A tryptophan lies among small and aliphatic side chains on a largely helical face of the target, a Rap1a immunity protein domain-containing protein from Burkholderiaceae. Acidic residues occupy much of the remaining site.

Target sequence: MSESEWDSVLTHIDSGNAAWVALVPKLAAGTDGGNSEDLGIGLAYALPKNPKAVLQAIDPDNGPVLGVSRVCSAPFIEDTVKDIPAYIKRAKVALSKVRDPSLQDVKKACLAELAKP

Starting minibinder sequence: SRRAARAASLAALNNANFSKKFLRSLWRRNKEAFLELAEILVEEGGPNMKSSIKAAKEVKKEMEKEEEEEEQQ

A model of the two together, with the target as the first chain:
């Protein structure tokens, strides 16, 4: 699989675009290793931008890749996010605005994960 | 690294074209993910995605024909 084309997919996900974020669970079924880690990190980038779409894409049946403990743990590598506390503050504010009743349990779990030291 | 480079390249989303080679690989790894990506390209793609949409349609026909031939053996 071409690295540049995979990076293009990840860029769309990182932007928080709802349709691309919704693609993540399907993509995860066919990936492993570093590509699987890319997807969890992608949802984390999207989280402050489109928290509703990210919460919908979290998959407790694929916890290591798409679970709350992965997506909501600020899992960034390679210093791509320089101010992690600022990111967490933005993510908490964005999550606080999610009103969909079906998402409140996963929202609460995600907020709890972001609150861990 | 490619994560750091990606943060700088959000404006390049309009230049995201997918080759038949990439799209065949995606189908083989996960047919359902291929079908969903193809639909996103049609629904949200602009003029920059025309070649990607055409490539996805051609790959879909290609792979479906291969599956039919395998089932008839």
């Amino acid at each position: 699989m071409s690295e540049s084309e995979w990076d293009s997919v990840l860029t769309h996900i990182d932007s928080g675009n709802a349709a691309w974020v919704a693609l993540v669970p399907k993509l995860a079924a066919g990936t492993d290793g570093g590509n699987s880690e890319d997807l969890g990190i992608g949802l984390a980038y999207a989280l402050p931008k489109n928290p509703k779409a990210v919460l919908q894409a979290i998959d407790p049946d694929n916890g290591p890749v798409l679970g709350v403990s992965r997506v909501c743990s600020a899992p960034f590598i390679e210093d791509t996010v320089k101010d992690i506390p600022a990111y967490i503050k933005r993510a908490k504010v964005a999550l606080s605005k999610v009103r969909d009743p079906s998402l409140q349990d996963v929202k609460k779990a995600c907020l709890a994960e972001l609150a861990k030291p | 690294s490619r994560r750091a480079a990606r943060a700088a390249s959000l404006a390049a989303l309009n230049n995201a074209n997918f080759s038949k080679k990439f799209l065949r690989s995606l189908w083989r790894r996960n047919k359902e993910a291929f079908l969903e990506l193809a639909e996103i390209l049609v629904e949200e793609g602009g003029p920059n995605m025309k070649s990607s949409i055409k490539a996805a349609k051609e790959v879909k026909k290609e792979m479906e024909k291969e599956e039919e031939e395998e089932e008839q053996q």

All structures and binding outcomes described here are computed rather than measured. Initially, the binder's first helix presents arginines to target carboxylates, the following loop sets Phe18 against target Trp20, and the third helix covers target Trp20, Leu23 and Lys26. Each step is compared with the parent sequence, the best design up to that point.

## Step 1: A7G, S9A and Q73E

Within the binder, the A7G, S9A and Q73E substitutions together sharply decrease predicted affinity for the target. None of the original residues makes a steady target contact, yet the variant has no reliable bound structure. Gly7 may destabilize the first helix, but its effect cannot be separated from the others.

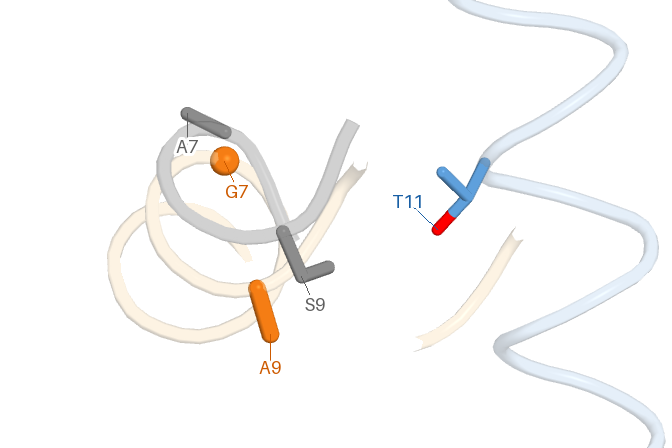
S9A and A7G near target Thr11, with old side chains in gray, new ones in orange and target residues in blue. Only one of the repeated predictions is pictured each time, with dashes for its possible hydrogen bonds; the description keeps to bonds found in a majority of the models.

## Step 2: R6M

The predicted change in binding for R6M is an increase. In the first helix, binder Arg6 lies against target Asp7 and Leu10 and forms a salt bridge with Asp14. Methionine keeps the packing and gives up the bridge. Its flexible, uncharged chain may suit target Leu10 better while easing repulsion among the binder's arginines. R6M is carried forward.

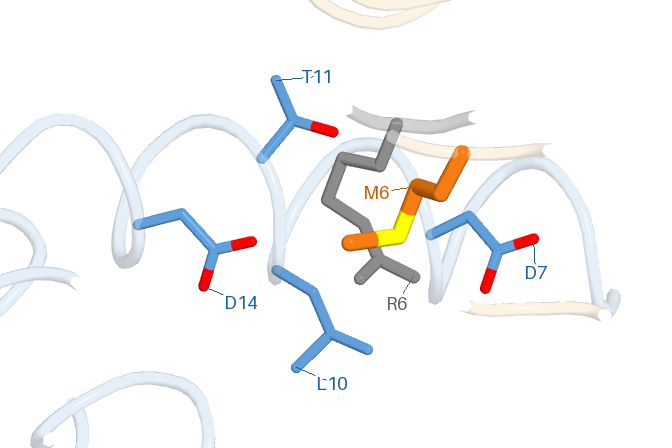
R6M with target Asp7, Leu10, Thr11 and Asp14.

## Step 3: R3W

The R3W substitution seems to hurt predicted binding severely. Binder Arg3, in the first helix, pairs with target Asp14 and Asp38, hydrogen-bonds to the Asp38 backbone and rests against Ile41 and Tyr45. With tryptophan, the binder cannot be placed with confidence, perhaps because the bulky indole is hard to accommodate here.

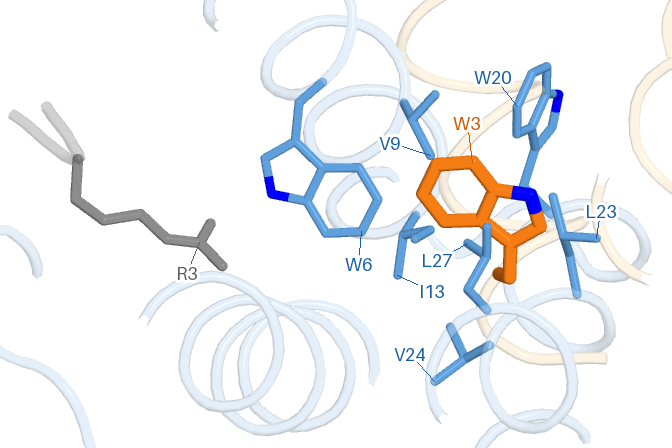
R3W laid onto the parent's pose, with target residues including Trp6, Val9, Trp20 and Leu23.

## Step 4: E44Q

Within the binder, E44Q increases predicted affinity. Both glutamate and glutamine hydrogen-bond from the third helix to target Asn17, so the benefit may come from shedding negative charge opposite an acidic target. Elsewhere, binder Arg3 and Met6 gain packing against target Asp14 and Thr11, respectively, while binder Leu41 loosens from target Trp20. E44Q joins the parent sequence.

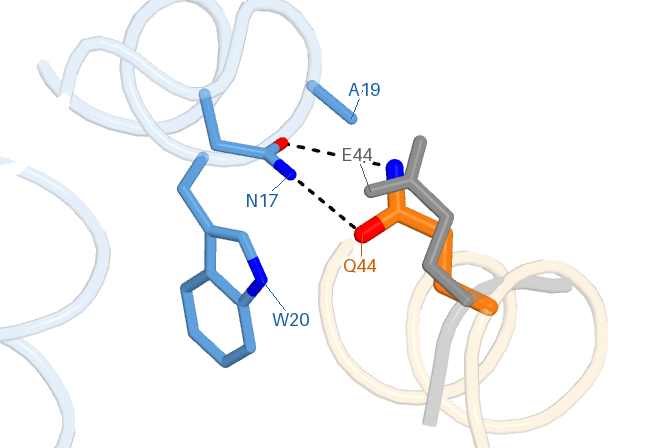
E44Q with target Asn17, Ala19 and Trp20.

## Step 5: N30T

For N30T, the computed change in binding is a large decrease. Binder Asn30, in the loop before the third helix, hydrogen-bonds to the backbone of target Lys26, whereas the variant yields no dependable complex. Threonine can also donate a hydrogen bond, so the contacts alone do not explain the loss.

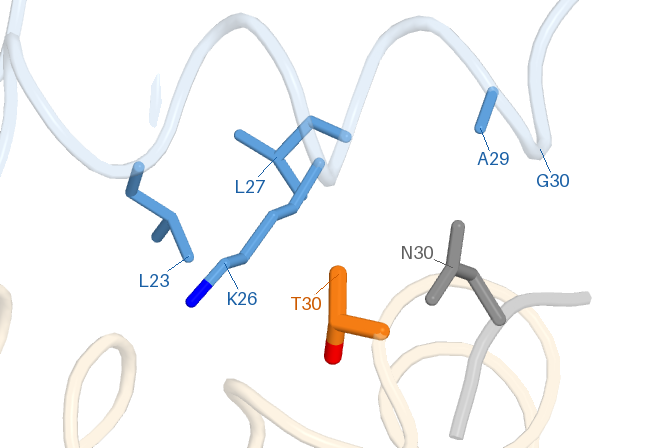
N30T laid onto the parent's pose, with target Leu23, Lys26, Leu27, Ala29 and Gly30.

## Step 6: L41M

The L41M substitution appears to weaken modelled binding. Binder Leu41, in the third helix, only grazes target Trp20, and methionine makes no persistent target contact. So little contact is lost that leucine may matter more for supporting the binder's own helix packing.

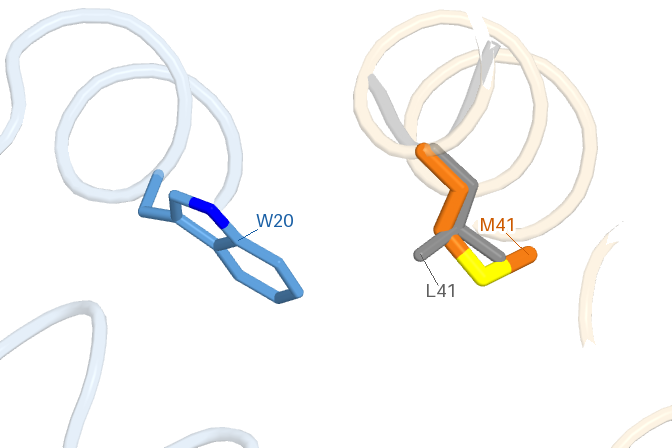
L41M beside target Trp20.

## Step 7: E43A

Within the binder, E43A does not appreciably alter predicted affinity. Neither residue steadily engages the target from this third-helix position, consistent with a side chain that binding does not need. The parent sequence keeps Glu43.

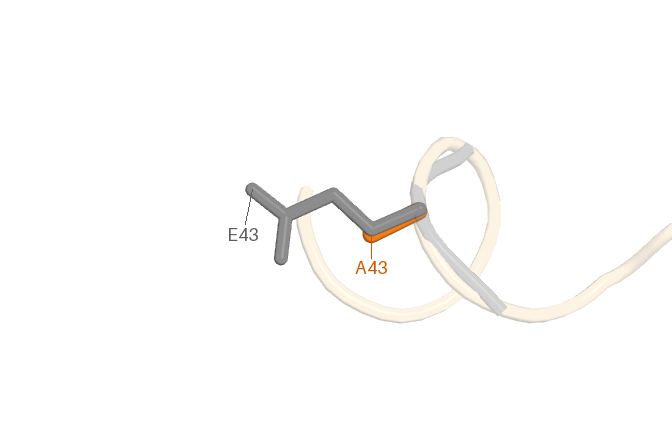
E43A, with no target residue close enough to be drawn.

## Step 8: Q44F

The expected effect of Q44F on binding is a large decrease. Binder Gln44 hydrogen-bonds to target Asn17, and the variant finds no convincing pose. A phenyl ring cannot replace that bond, and its bulk may also fit poorly at this polar spot.

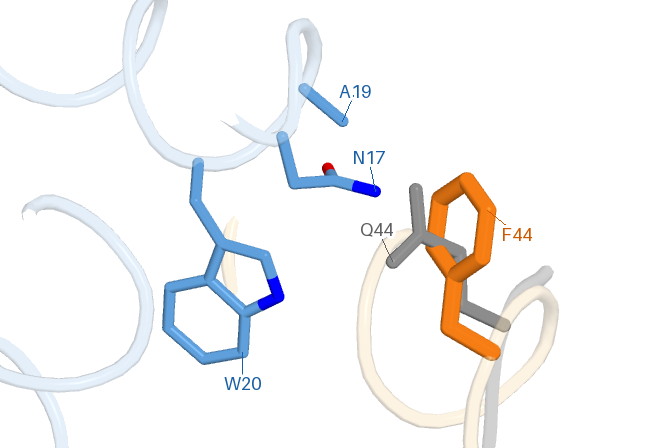
Q44F with target Asn17, Ala19 and Trp20.

## Step 9: N30S, S51P and K65A

Together, N30S, S51P and K65A seem to help predicted binding. Binder Ser30 only brushes target Lys26, giving up the hydrogen bond that asparagine makes to its backbone, while binder Glu32 gains packing against that lysine. Binder positions 51 and 65, in the fourth helix, have no steady target contact before or after. The gain may reflect adjustments in the binder's shape, but no single substitution can be credited. All three are carried forward.

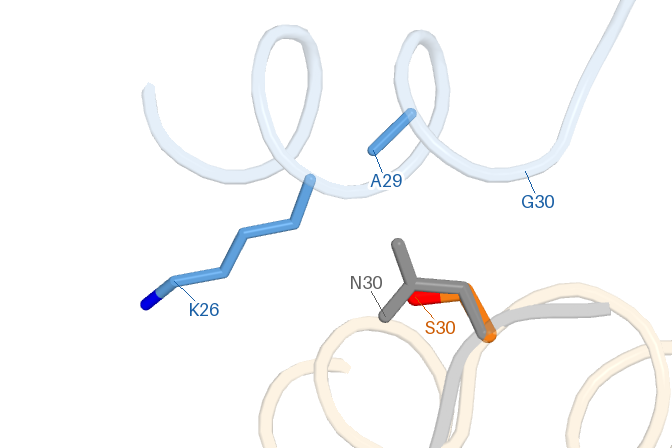
N30S with target Lys26, Ala29 and Gly30.

## Step 10: S19Q

Within the binder, S19Q greatly decreases predicted affinity. Binder Ser19, a loop residue, holds target Glu5 through both backbone and side-chain hydrogen bonds. No reliable complex emerges with glutamine, which is plausibly too long to reproduce this compact arrangement.

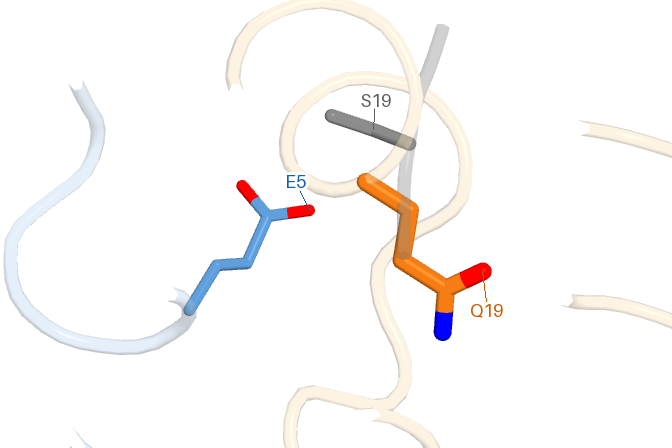
S19Q laid onto the parent's pose, with target Glu5.

## Step 11: R3H

The predicted change in binding for R3H is essentially none. Binder His3 loses the arginine's salt bridges to target Asp14 and Asp38, instead meeting target Glu78 through packing and a backbone hydrogen bond. Binder Arg2 appears to compensate by taking over contacts with target Asp14, Ile41 and the Asp38 backbone. It releases target Asp7, and binder Met6 leaves target Asp7 and Leu10. The parent sequence retains Arg3.

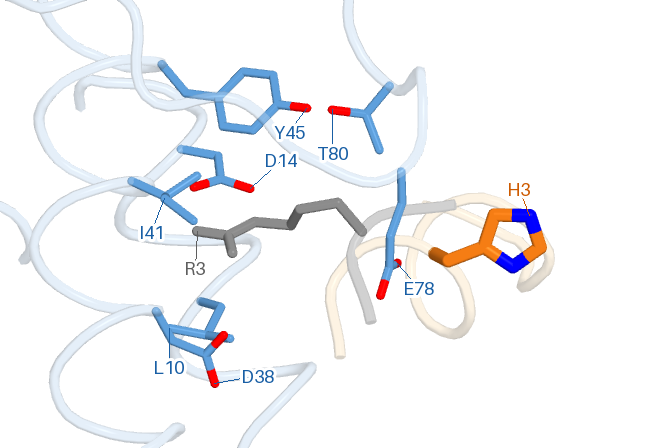
R3H with target residues including Asp14, Asp38, Ile41, Tyr45 and Glu78.

## Step 12: F22K, L37I and I40E

The combination of F22K, L37I and I40E seems to hurt computed binding badly. Binder Phe22, in the second helix, contacts target Met1, Glu5 and Val9. From the third helix, binder Leu37 and Ile40 cover target Trp20 and Leu23, with Ile40 also reaching target Ala19. The variant has no well-defined pose. Placing charges on these largely nonpolar surfaces is a likely cause, although the individual effects are unresolved.

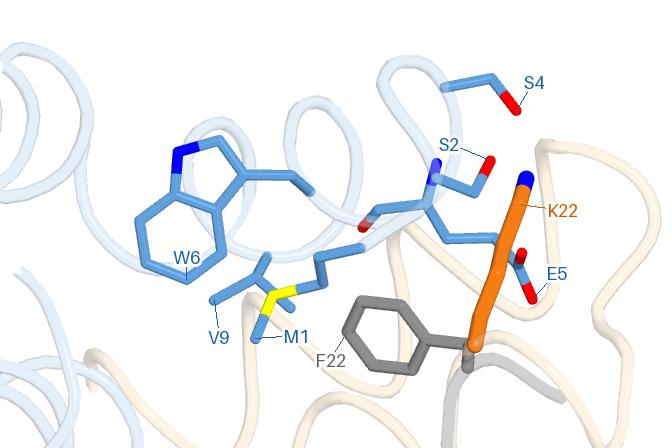
F22K laid onto the parent's pose, with target residues including Met1, Glu5 and Val9.

## Step 13: S30T

Within the binder, S30T leaves predicted affinity about the same. Where serine only skims target Lys26, threonine hydrogen-bonds to its backbone and touches target Gly30, without evident benefit. The same residue is strongly disfavored in step 5, which suggests that its effect depends on the rest of the binder, now carrying Pro51 and Ala65. Ser30 stays in the parent sequence.

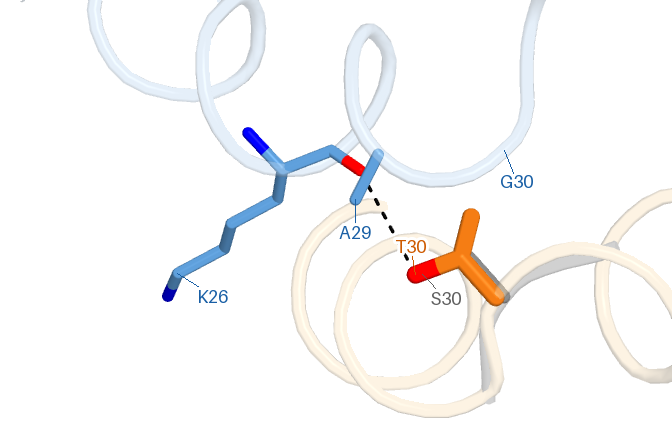
S30T with target Lys26, Ala29 and Gly30.

## Step 14: F18K

For F18K, the modelled change in binding is a steep decrease. Binder Phe18 reaches from its loop to target Glu5, Ser8, Val9 and Trp20, and with lysine the binder's placement becomes uncertain. A charged, flexible chain probably cannot replace the ring against the valine and tryptophan.

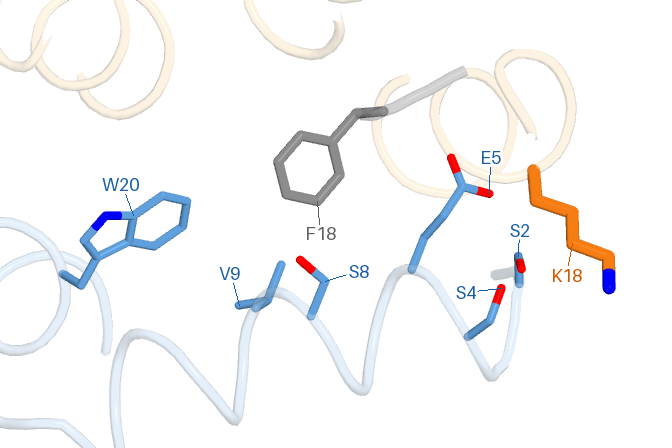
F18K laid onto the parent's pose, with target residues including Glu5, Ser8, Val9 and Trp20.

## Step 15: F18Y, I40V and Q44F

Jointly, F18Y, I40V and Q44F appear to weaken predicted binding greatly. They add a hydroxyl to one binder side chain touching target Trp20, shorten another, and remove the amide that bonds to target Asn17. No trustworthy pose results. Because Q44F alone is very damaging in step 8, it may suffice here, leaving the other two substitutions unjudged.

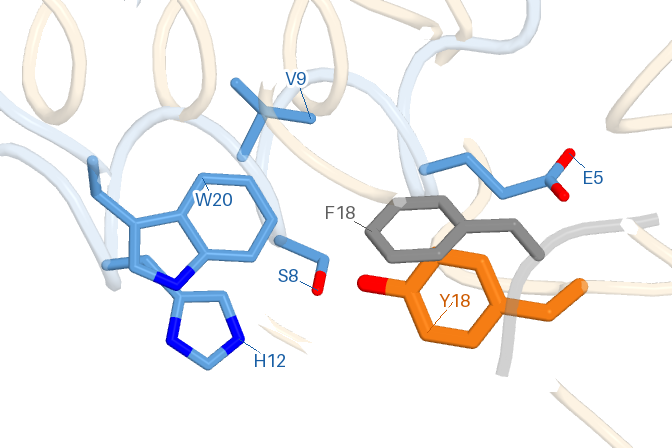
F18Y laid onto the parent's pose, with target Glu5, Ser8, Val9, His12 and Trp20.

## Step 16: R3L

Within the binder, R3L has little effect on expected affinity. Leucine trades the arginine's salt bridges and packing for a backbone hydrogen bond to target Glu78. As with histidine, binder Arg2 shifts from target Asp7 to Asp14 and the Asp38 backbone, and binder Met6 loses target Asp7 and Leu10. The backbone of binder Ser1 now bonds to target Asp7. The new contacts may offset the losses, and the parent sequence is unchanged.

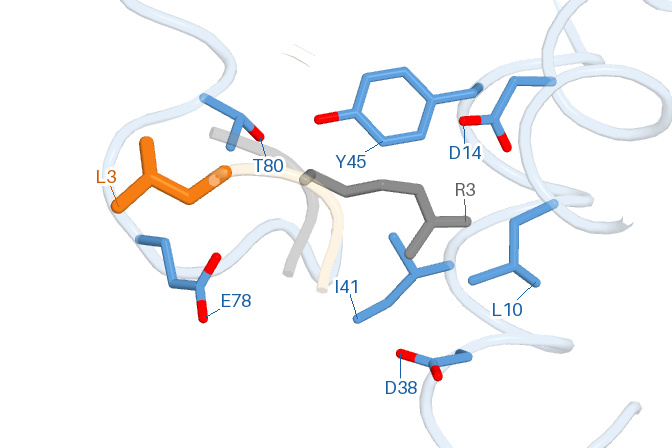
R3L with target residues including Asp14, Asp38, Ile41, Tyr45 and Glu78.

## Step 17: R29K

The computed change in binding for R29K is negligible. From the binder's second helix, both residues lie against target Met1 and Gly30, suggesting that either long basic chain serves. Binder Arg2 loses its packing against target Leu10 at no apparent cost. The substitution is not retained.

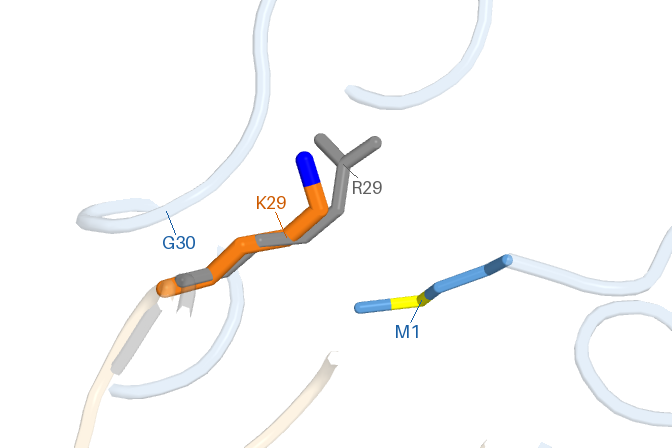
R29K with target Met1 and Gly30.

## Final design and target preferences

The best design comes from step 9 and carries R6M, N30S, E44Q, S51P and K65A. It is predicted to bind far better than the starting sequence, with a confidently modelled interface.

Final sequence: SRRAAMAASLAALNNANFSKKFLRSLWRRSKEAFLELAEILVEQGGPNMKPSIKAAKEVKKEMEAEEEEEEQQ

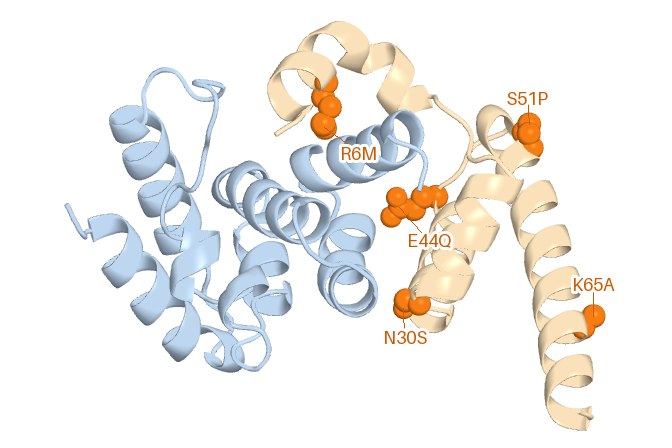
The whole final complex, with the target in pale blue, the binder in pale orange and side chains that differ from the start as orange spheres.

The predictions favor nonpolar coverage of target Val9, Trp20 and Leu23, supplied by binder Phe18, Phe22, Leu37 and Ile40, although only Phe18 is tested alone. Around this patch, they favor neutral hydrogen-bonding residues: a small serine at binder position 19 for target Glu5, and glutamine at 44 for target Asn17. In the first helix, methionine is preferred to arginine at position 6. Target Asp14 and Asp38 appear to want an arginine partner, which binder position 2 can provide when position 3 is histidine or leucine.

The predictions argue against tryptophan at binder position 3, lysine at 18, glutamine at 19, methionine in place of Leu41 and phenylalanine at 44. Charges at 22 and 40 and glycine at 7 are suspect only from combined substitutions, and threonine at 30 is tolerated in one sequence background but not in another.